# Editing a helical minibinder against a bacterial archease domain

A methionine sits in a loop of this bacterial archease domain-containing protein, beside a helix lined with aromatic and acidic side chains. That loop and helix formed much of the site for a 64-residue minibinder.

Target sequence: MGHEIIDELSRADIAFRVRGRDLEDLFRAGAQALISIMLHDPGDIRPSISIAFECRAPDPELLYFDFLQEFIFYKDSERLLLLPERIDIAGSAEGYRLACAAKGEKIDQGRHLFIVDIKAITMHHLSVVKEKGTWSATVVVDV

Starting binder: GLSVDERRKIFMLPNRLEDLAYLAREVKKAFETYLKSGSEKDFERFEKLESMYNALAEAIKESQ

Structure prediction before any mutation:
């Protein structure tokens, strides 16, 4: 075969799993995974711009979905690549709430080399479970 | 211009509507599976999906 077919040249969904010791650790790993999927070198994001946002949801799956979607939103709407710096999650009888302080920078075409662009977080295979003291999350993203 | 929250709502709505349609199909499939099996596990799966559907539907309604 003279050529290799590259997954990002065909429309394909990407599924990924992350793990964490608590929900904050798990959610951080999820956001870091988004960046690692999109960029050749995730370490090229400089923490020059600060953004804060909040999410509320009745369960951890919908909270994870909304949390991850914020990063795609800022990328597309503000051309801003973010990584979470601080995540605080609280659960109560009324559901879950999350506050995130994130840092990053505007997309720099000379430094930020995209492997693939994630268009959206989806509900497909969306799961957040705790088994034997470890949190695990799965989700499918649309590229 | 639009505020960040307004831009977020506009950005999120098409994806949320697509996901709501997906969950509606999964809820129907999960209920039909339960009716055939009668198992507690299948009923719990149906209840989880229905809960997610209802929560997403409510979030969409509140954002408008």

The binder's first helix ran from the target's Phe73 to that methionine, Met123, while its second helix reached the target's Pro58 and Glu61. All structures and outcomes here were computed by comparing predicted interfaces, and none was measured. Each mutant was built on and compared with the best design so far, called the template. Edits always refer to binder residues.

## 1. Tyr22Val

Tyr22Val was predicted to bind worse. In the template, this first-helix tyrosine lay against the target's Met123 and His124. The mutant could not be placed reliably, but a short, branched valine probably covered less of that loop than a ring did.

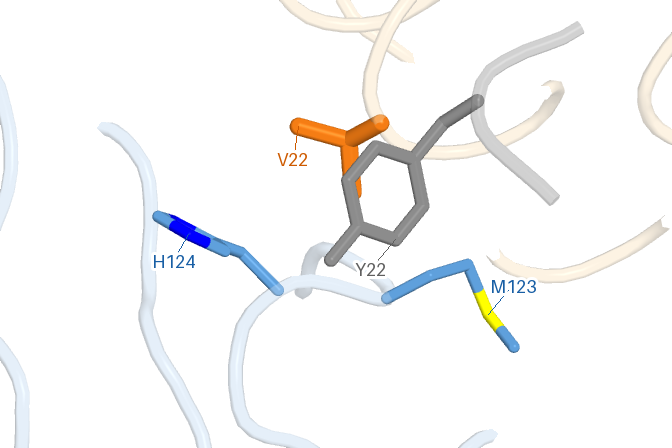
Tyr22Val beside Met123 and His124, with the old side chain in gray, the new one in orange and target residues in blue. These views use one predicted model apiece and draw its polar contacts as dashes; some don't hold up in repeat predictions, and the text doesn't count them.

## 2. Tyr22Ser

Tyr22Ser also ranked lower, and its position on the target was uncertain. Serine kept a hydroxyl but gave up the ring that had touched the target's Met123 and His124, suggesting that a small polar group was no substitute for a broad surface.

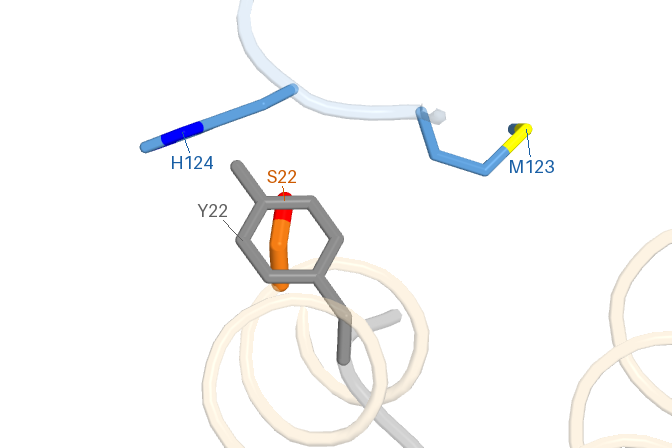
Tyr22Ser with the target's Met123 and His124.

## 3. Arg7Lys

Arg7Lys was favored by the calculation and became the template. Both side chains, early in the first helix, leaned on the target's Phe73 and formed a salt bridge with its Glu78. A hydrocarbon stem with a positive tip suits a ring next to an acid, but the unchanged contacts did not explain the gain.

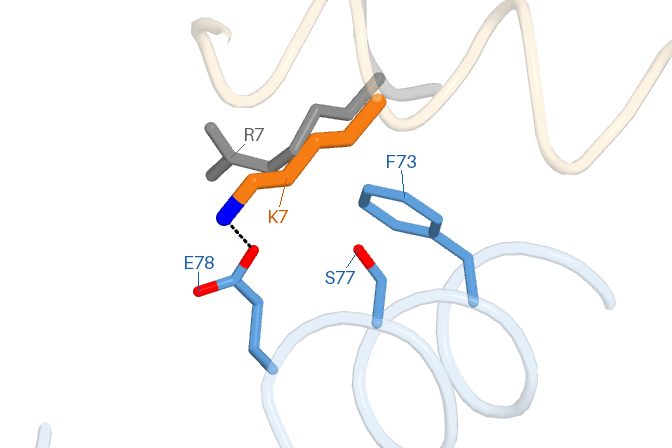
Arg7Lys among the target's Phe73, Ser77 and Glu78.

## 4. Leu23Phe

Leu23Phe was expected to be a much weaker binder. The first-helix leucine had rested against the target's Met123, and the mutant gave no dependable arrangement. Phenylalanine is also hydrophobic, so its larger, more rigid shape may have been the problem.

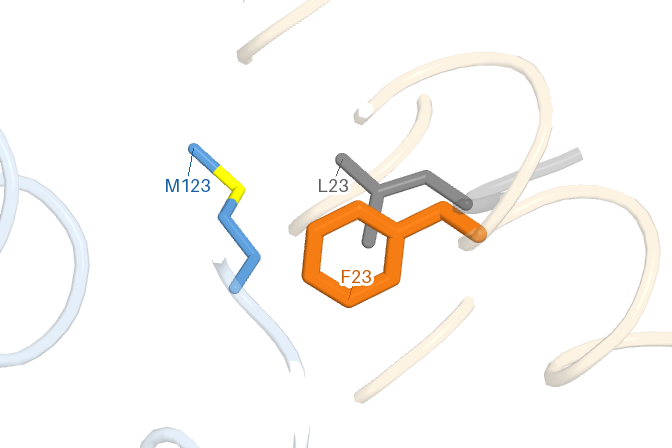
Leu23Phe next to the target's Met123.

## 5. Met52Gln

Met52Gln was predicted to bind far better and was carried forward. In the second helix, methionine had simply touched the target's Leu62. Glutamine kept that contact, settled against the target's Asp59, and made hydrogen bonds to both Asp59 and Glu61. Its amide can donate hydrogen bonds where methionine cannot, which plausibly suited this acidic patch.

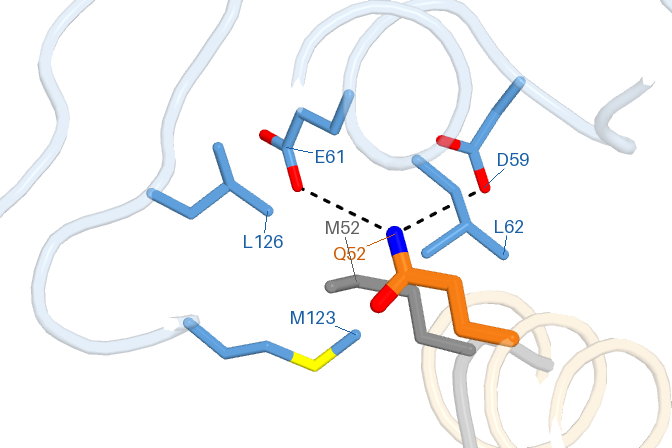
Met52Gln with the target's Asp59, Glu61, Leu62, Met123 and Leu126.

## 6. Arg16Asn

Arg16Asn ranked far lower, with no trustworthy model of the complex. This first-helix arginine had formed a salt bridge with the target's Asp66 in the starting design, though it only grazed that residue in the template. So light a contact hardly explained the drop, but losing a long, positive side chain near an acidic surface may have contributed.

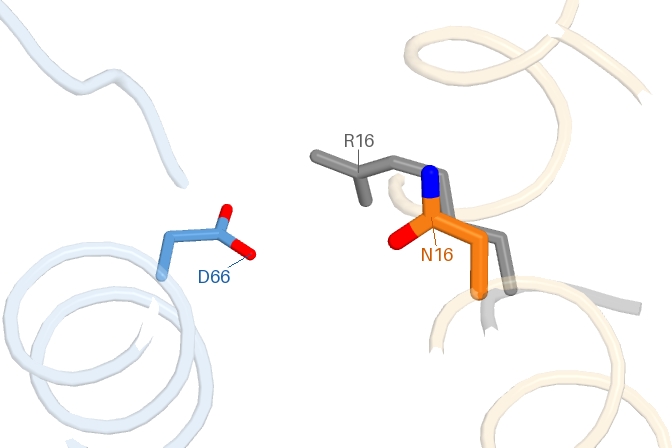
Arg16Asn near the target's Asp66, with the mutant laid onto the template's pose.

## 7. Arg8Lys

Arg8Lys was strongly disfavored by the calculation. From the first helix, Arg8 had lain across the target's Glu70 and Phe73, with a salt bridge to Glu70 and a hydrogen bond to Tyr74. The mutant's placement was unreliable. Lysine kept the charge but lacked arginine's flat, branched tip, which was probably needed to engage the acid and the tyrosine together.

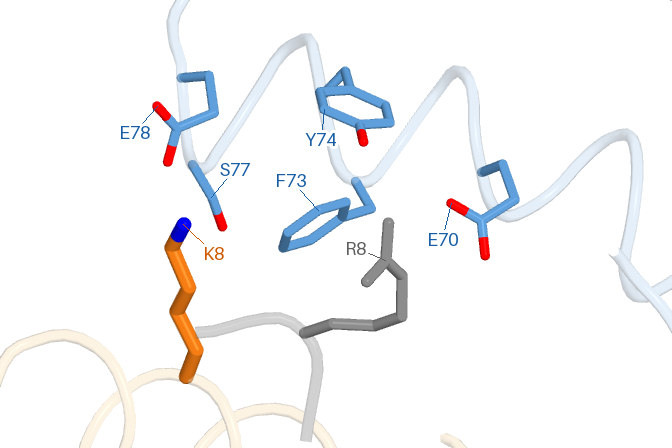
Arg8Lys laid onto the template's pose, with the target's Glu70, Phe73, Tyr74, Ser77 and Glu78.

## 8. Ala55Leu

Ala55Leu was predicted to bind much worse. Both side chains touched the target's Pro58 from the second helix, but contacts shifted elsewhere. The binder's Val4 lost the target's Tyr74, and its Gln52 no longer rested on the target's Asp59. The binder's Asp19 gained contact with the target's Thr122 and a hydrogen bond to the Met123 backbone, while the binder's Glu18 came close to the like-charged Asp142 of the target. Leucine may have nudged the binder into a less favorable position.

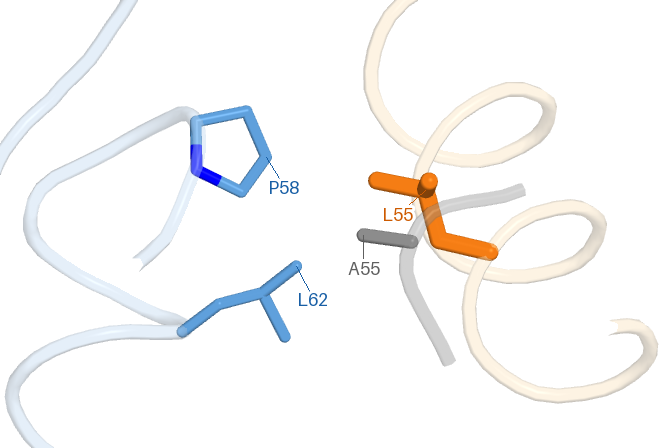
Ala55Leu beside the target's Pro58 and Leu62.

## 9. Arg8Lys/Met12Leu

Arg8Lys/Met12Leu was expected to hurt badly, and the mutant could not be positioned with confidence. It replaced both the arginine that engaged the target's Glu70, Phe73 and Tyr74 and the first-helix methionine that touched the target's Gln69. Since Arg8Lys alone had already ranked far lower, the effect of Met12Leu remained unknown.

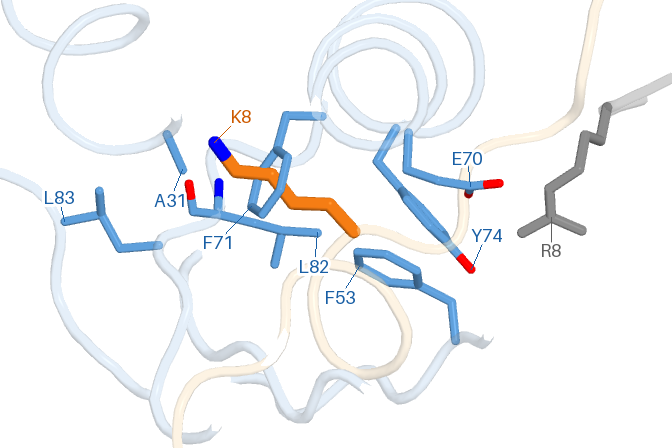
Arg8Lys from the double mutant, laid onto the template's pose, with target residues including Phe53, Glu70, Phe71 and Tyr74.

## 10. Gln52Phe

Gln52Phe ranked far below the template and yielded no reliable binding mode. Glutamine had hydrogen-bonded to the target's Asp59 and Glu61 while touching Leu62. Phenylalanine, like the original methionine, offered those acids no hydrogen-bond donor, and its bulk may have crowded them too.

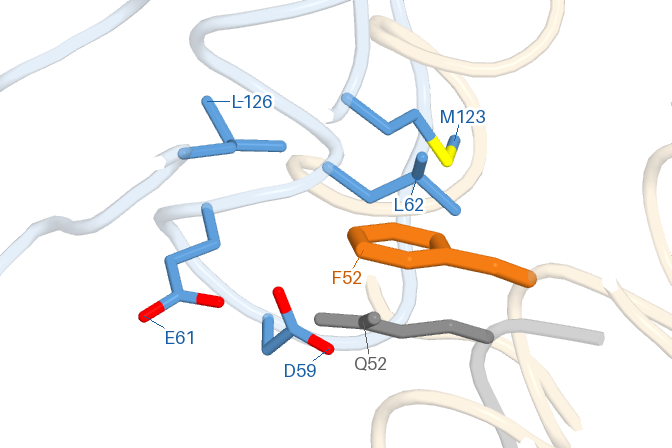
Gln52Phe laid onto the template's pose, among the target's Asp59, Glu61, Leu62, Met123 and Leu126.

## 11. Ser51Ala

Ser51Ala ranked about level with the template and was not kept. The second-helix serine had only brushed the target's Pro58, whereas alanine sat against it. Neither that contact nor the lost hydroxyl seemed to matter much.

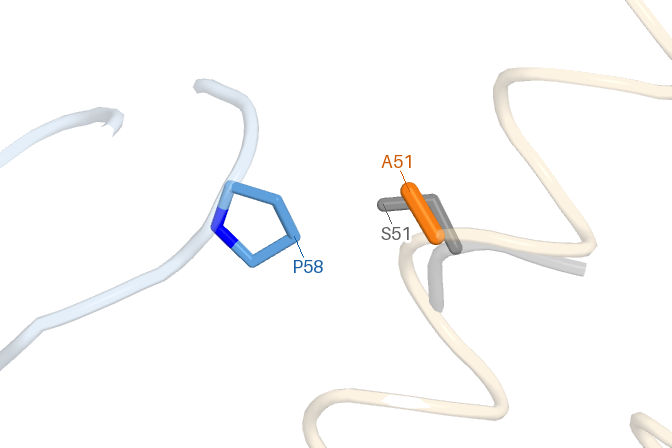
Ser51Ala next to the target's Pro58.

## 12. Asp19Glu

Asp19Glu was expected to be a stronger binder and became the template. The first-helix aspartate had rested only on the target's Met123. Glutamate also reached the target's Phe65 and Thr122 and hydrogen-bonded to the Met123 backbone. With the charge unchanged, the extra carbon probably gave a better fit along the loop.

Elsewhere, the binder's Asn15 gained a hydrogen bond to the backbone of the target's Ile121, and the binder's Met12 met the target's Glu70. The binder's Gln52 stopped resting on the target's Asp59.

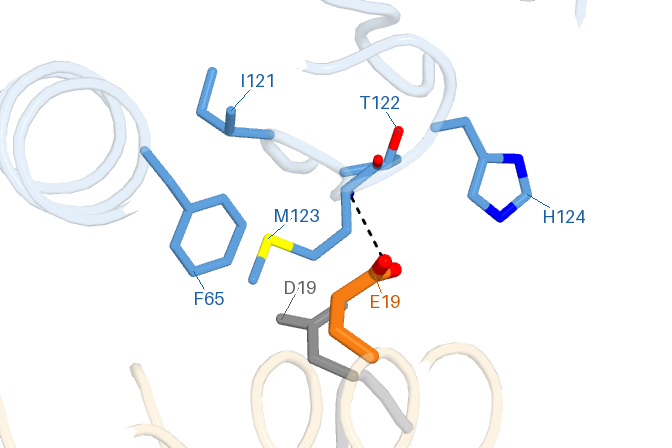
Asp19Glu with the target's Phe65, Ile121, Thr122, Met123 and His124.

## 13. Glu18Lys/Ala59Val

Glu18Lys/Ala59Val was predicted to bind better, and both edits were carried forward. Neither original residue had made steady contact with the target. In the first helix, Lys18 now formed a salt bridge with the target's Asp142, and in the second, Val59 nestled against the target's Ala57 and Leu62.

The binder's Gln52 also left the target's Leu62, touching Met123 and hydrogen-bonding to the Leu126 backbone, while the binder's Ala55 picked up Leu62. Matching a charge and adding hydrophobic contact were both plausible benefits, but neither edit was tried alone, so the credit could not be divided.

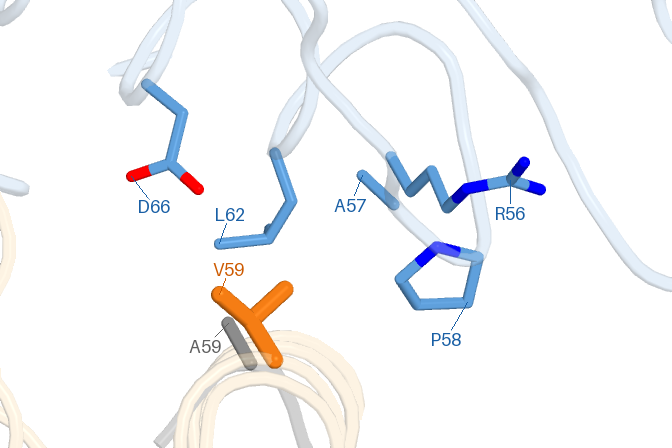
Ala59Val with the target's Arg56, Ala57, Pro58, Leu62 and Asp66, the old binder laid onto the new pose.

## 14. Ala55Ile

Ala55Ile made little difference to the ranking, so alanine stayed. Isoleucine kept the contact with the target's Pro58 but lost Leu62. The binder's Val59 gained Pro58, while its Phe11, Asn15 and Gln52 lost contacts with the target's Asp76, Ile121 and Met123, respectively.

Size alone therefore could not explain leucine's result here. Branching may have mattered, or the template may have become more tolerant since then.

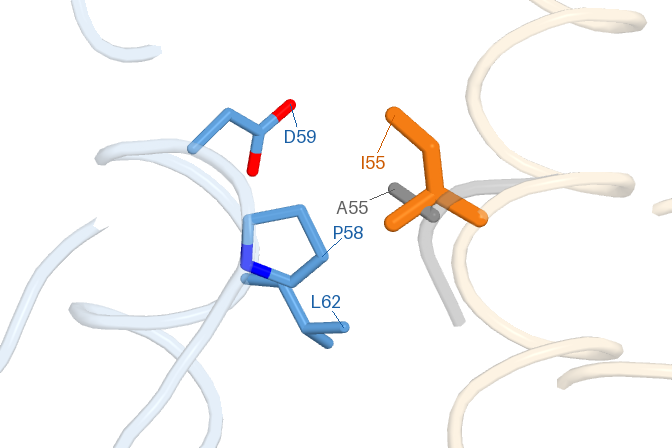
Ala55Ile beside the target's Pro58, Asp59 and Leu62.

## 15. Tyr22Phe

Tyr22Phe was predicted to bind about as well as the template and was not adopted. Phenylalanine covered the target's Met123 and His124 just as tyrosine had. Taken with the valine and serine mutants, this suggested that the ring mattered and the hydroxyl was dispensable. The binder's Gln52 returned to the target's Asp59 and Leu62, leaving Met123 and Leu126, and the binder's Ala55 lost Leu62.

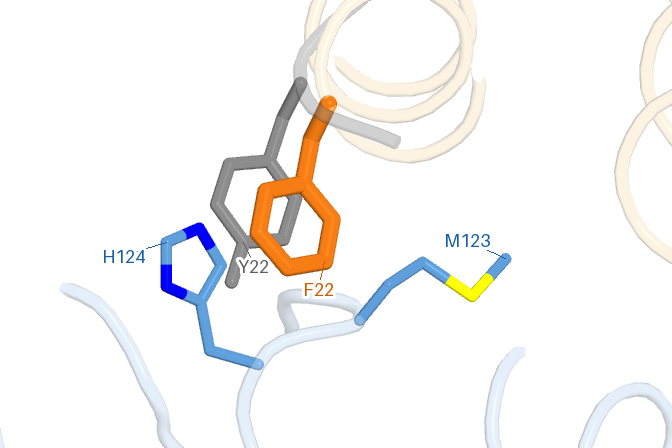
Tyr22Phe with the target's Met123 and His124.

## 16. Lys7Arg

Lys7Arg was neither favored nor disfavored by the calculation, and lysine was retained. Both residues touched the target's Phe73 and paired with its Glu78. The binder's Asn15 gained a hydrogen bond to the target's Gln69, and the second-helix contacts shifted as they had with Tyr22Phe. Lysine's earlier advantage apparently depended on the surrounding design.

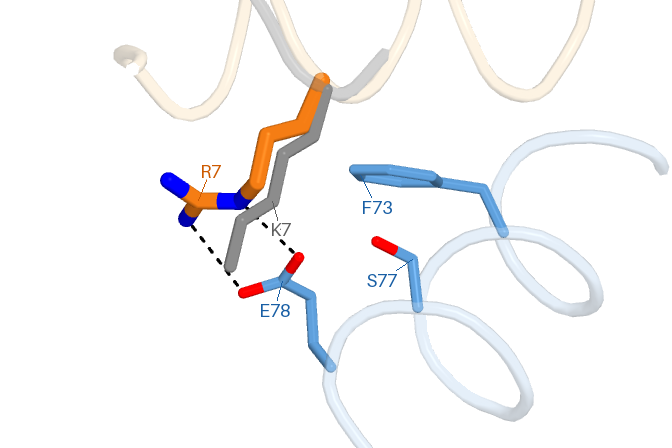
Lys7Arg among the target's Phe73, Ser77 and Glu78.

## What the predictions favor against this target

The best design was the template from mutant 13, carrying Arg7Lys/Glu18Lys/Asp19Glu/Met52Gln/Ala59Val. It ranked far above the start, and its interface was predicted with confidence.

Final binder: GLSVDEKRKIFMLPNRLKELAYLAREVKKAFETYLKSGSEKDFERFEKLESQYNALAEVIKESQ

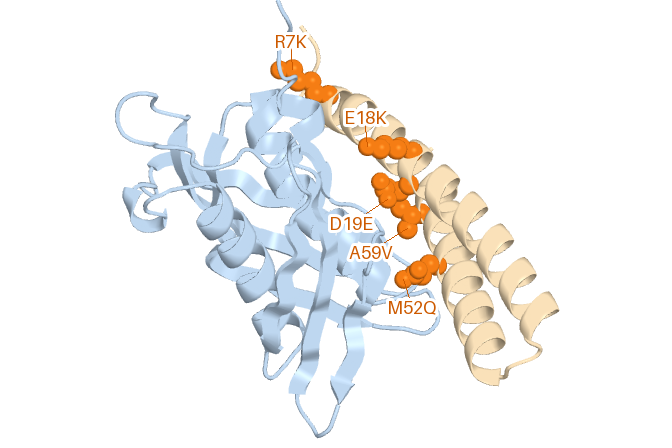
The final complex, with the target in pale blue, the binder in pale orange and the side chains that differ from the start as orange spheres.

Along the target's helix, the predictions favored positive side chains facing the acids. The binder's Arg8 and Arg16 were worth keeping opposite Glu70 and Asp66, whereas either lysine or arginine served at position 7, opposite Glu78. The binder's Val4, Phe11 and Met12 covered the target's Phe73, though none was tested alone.

At the target's Met123 loop, the predictions favored glutamate at binder position 19, an aromatic ring at 22 and leucine at 23. For the acidic patch around the target's Glu61, they favored glutamine's hydrogen-bonding amide at 52, the largest single gain, with alanine sufficient at 55. Lysine at 18, facing the target's Asp142, and valine at 59, facing its Ala57 and Leu62, were favored as a pair.

The choices predicted to weaken binding were lysine at 8, asparagine at 16, small side chains at 22, phenylalanine at 23 or 52, and leucine at 55.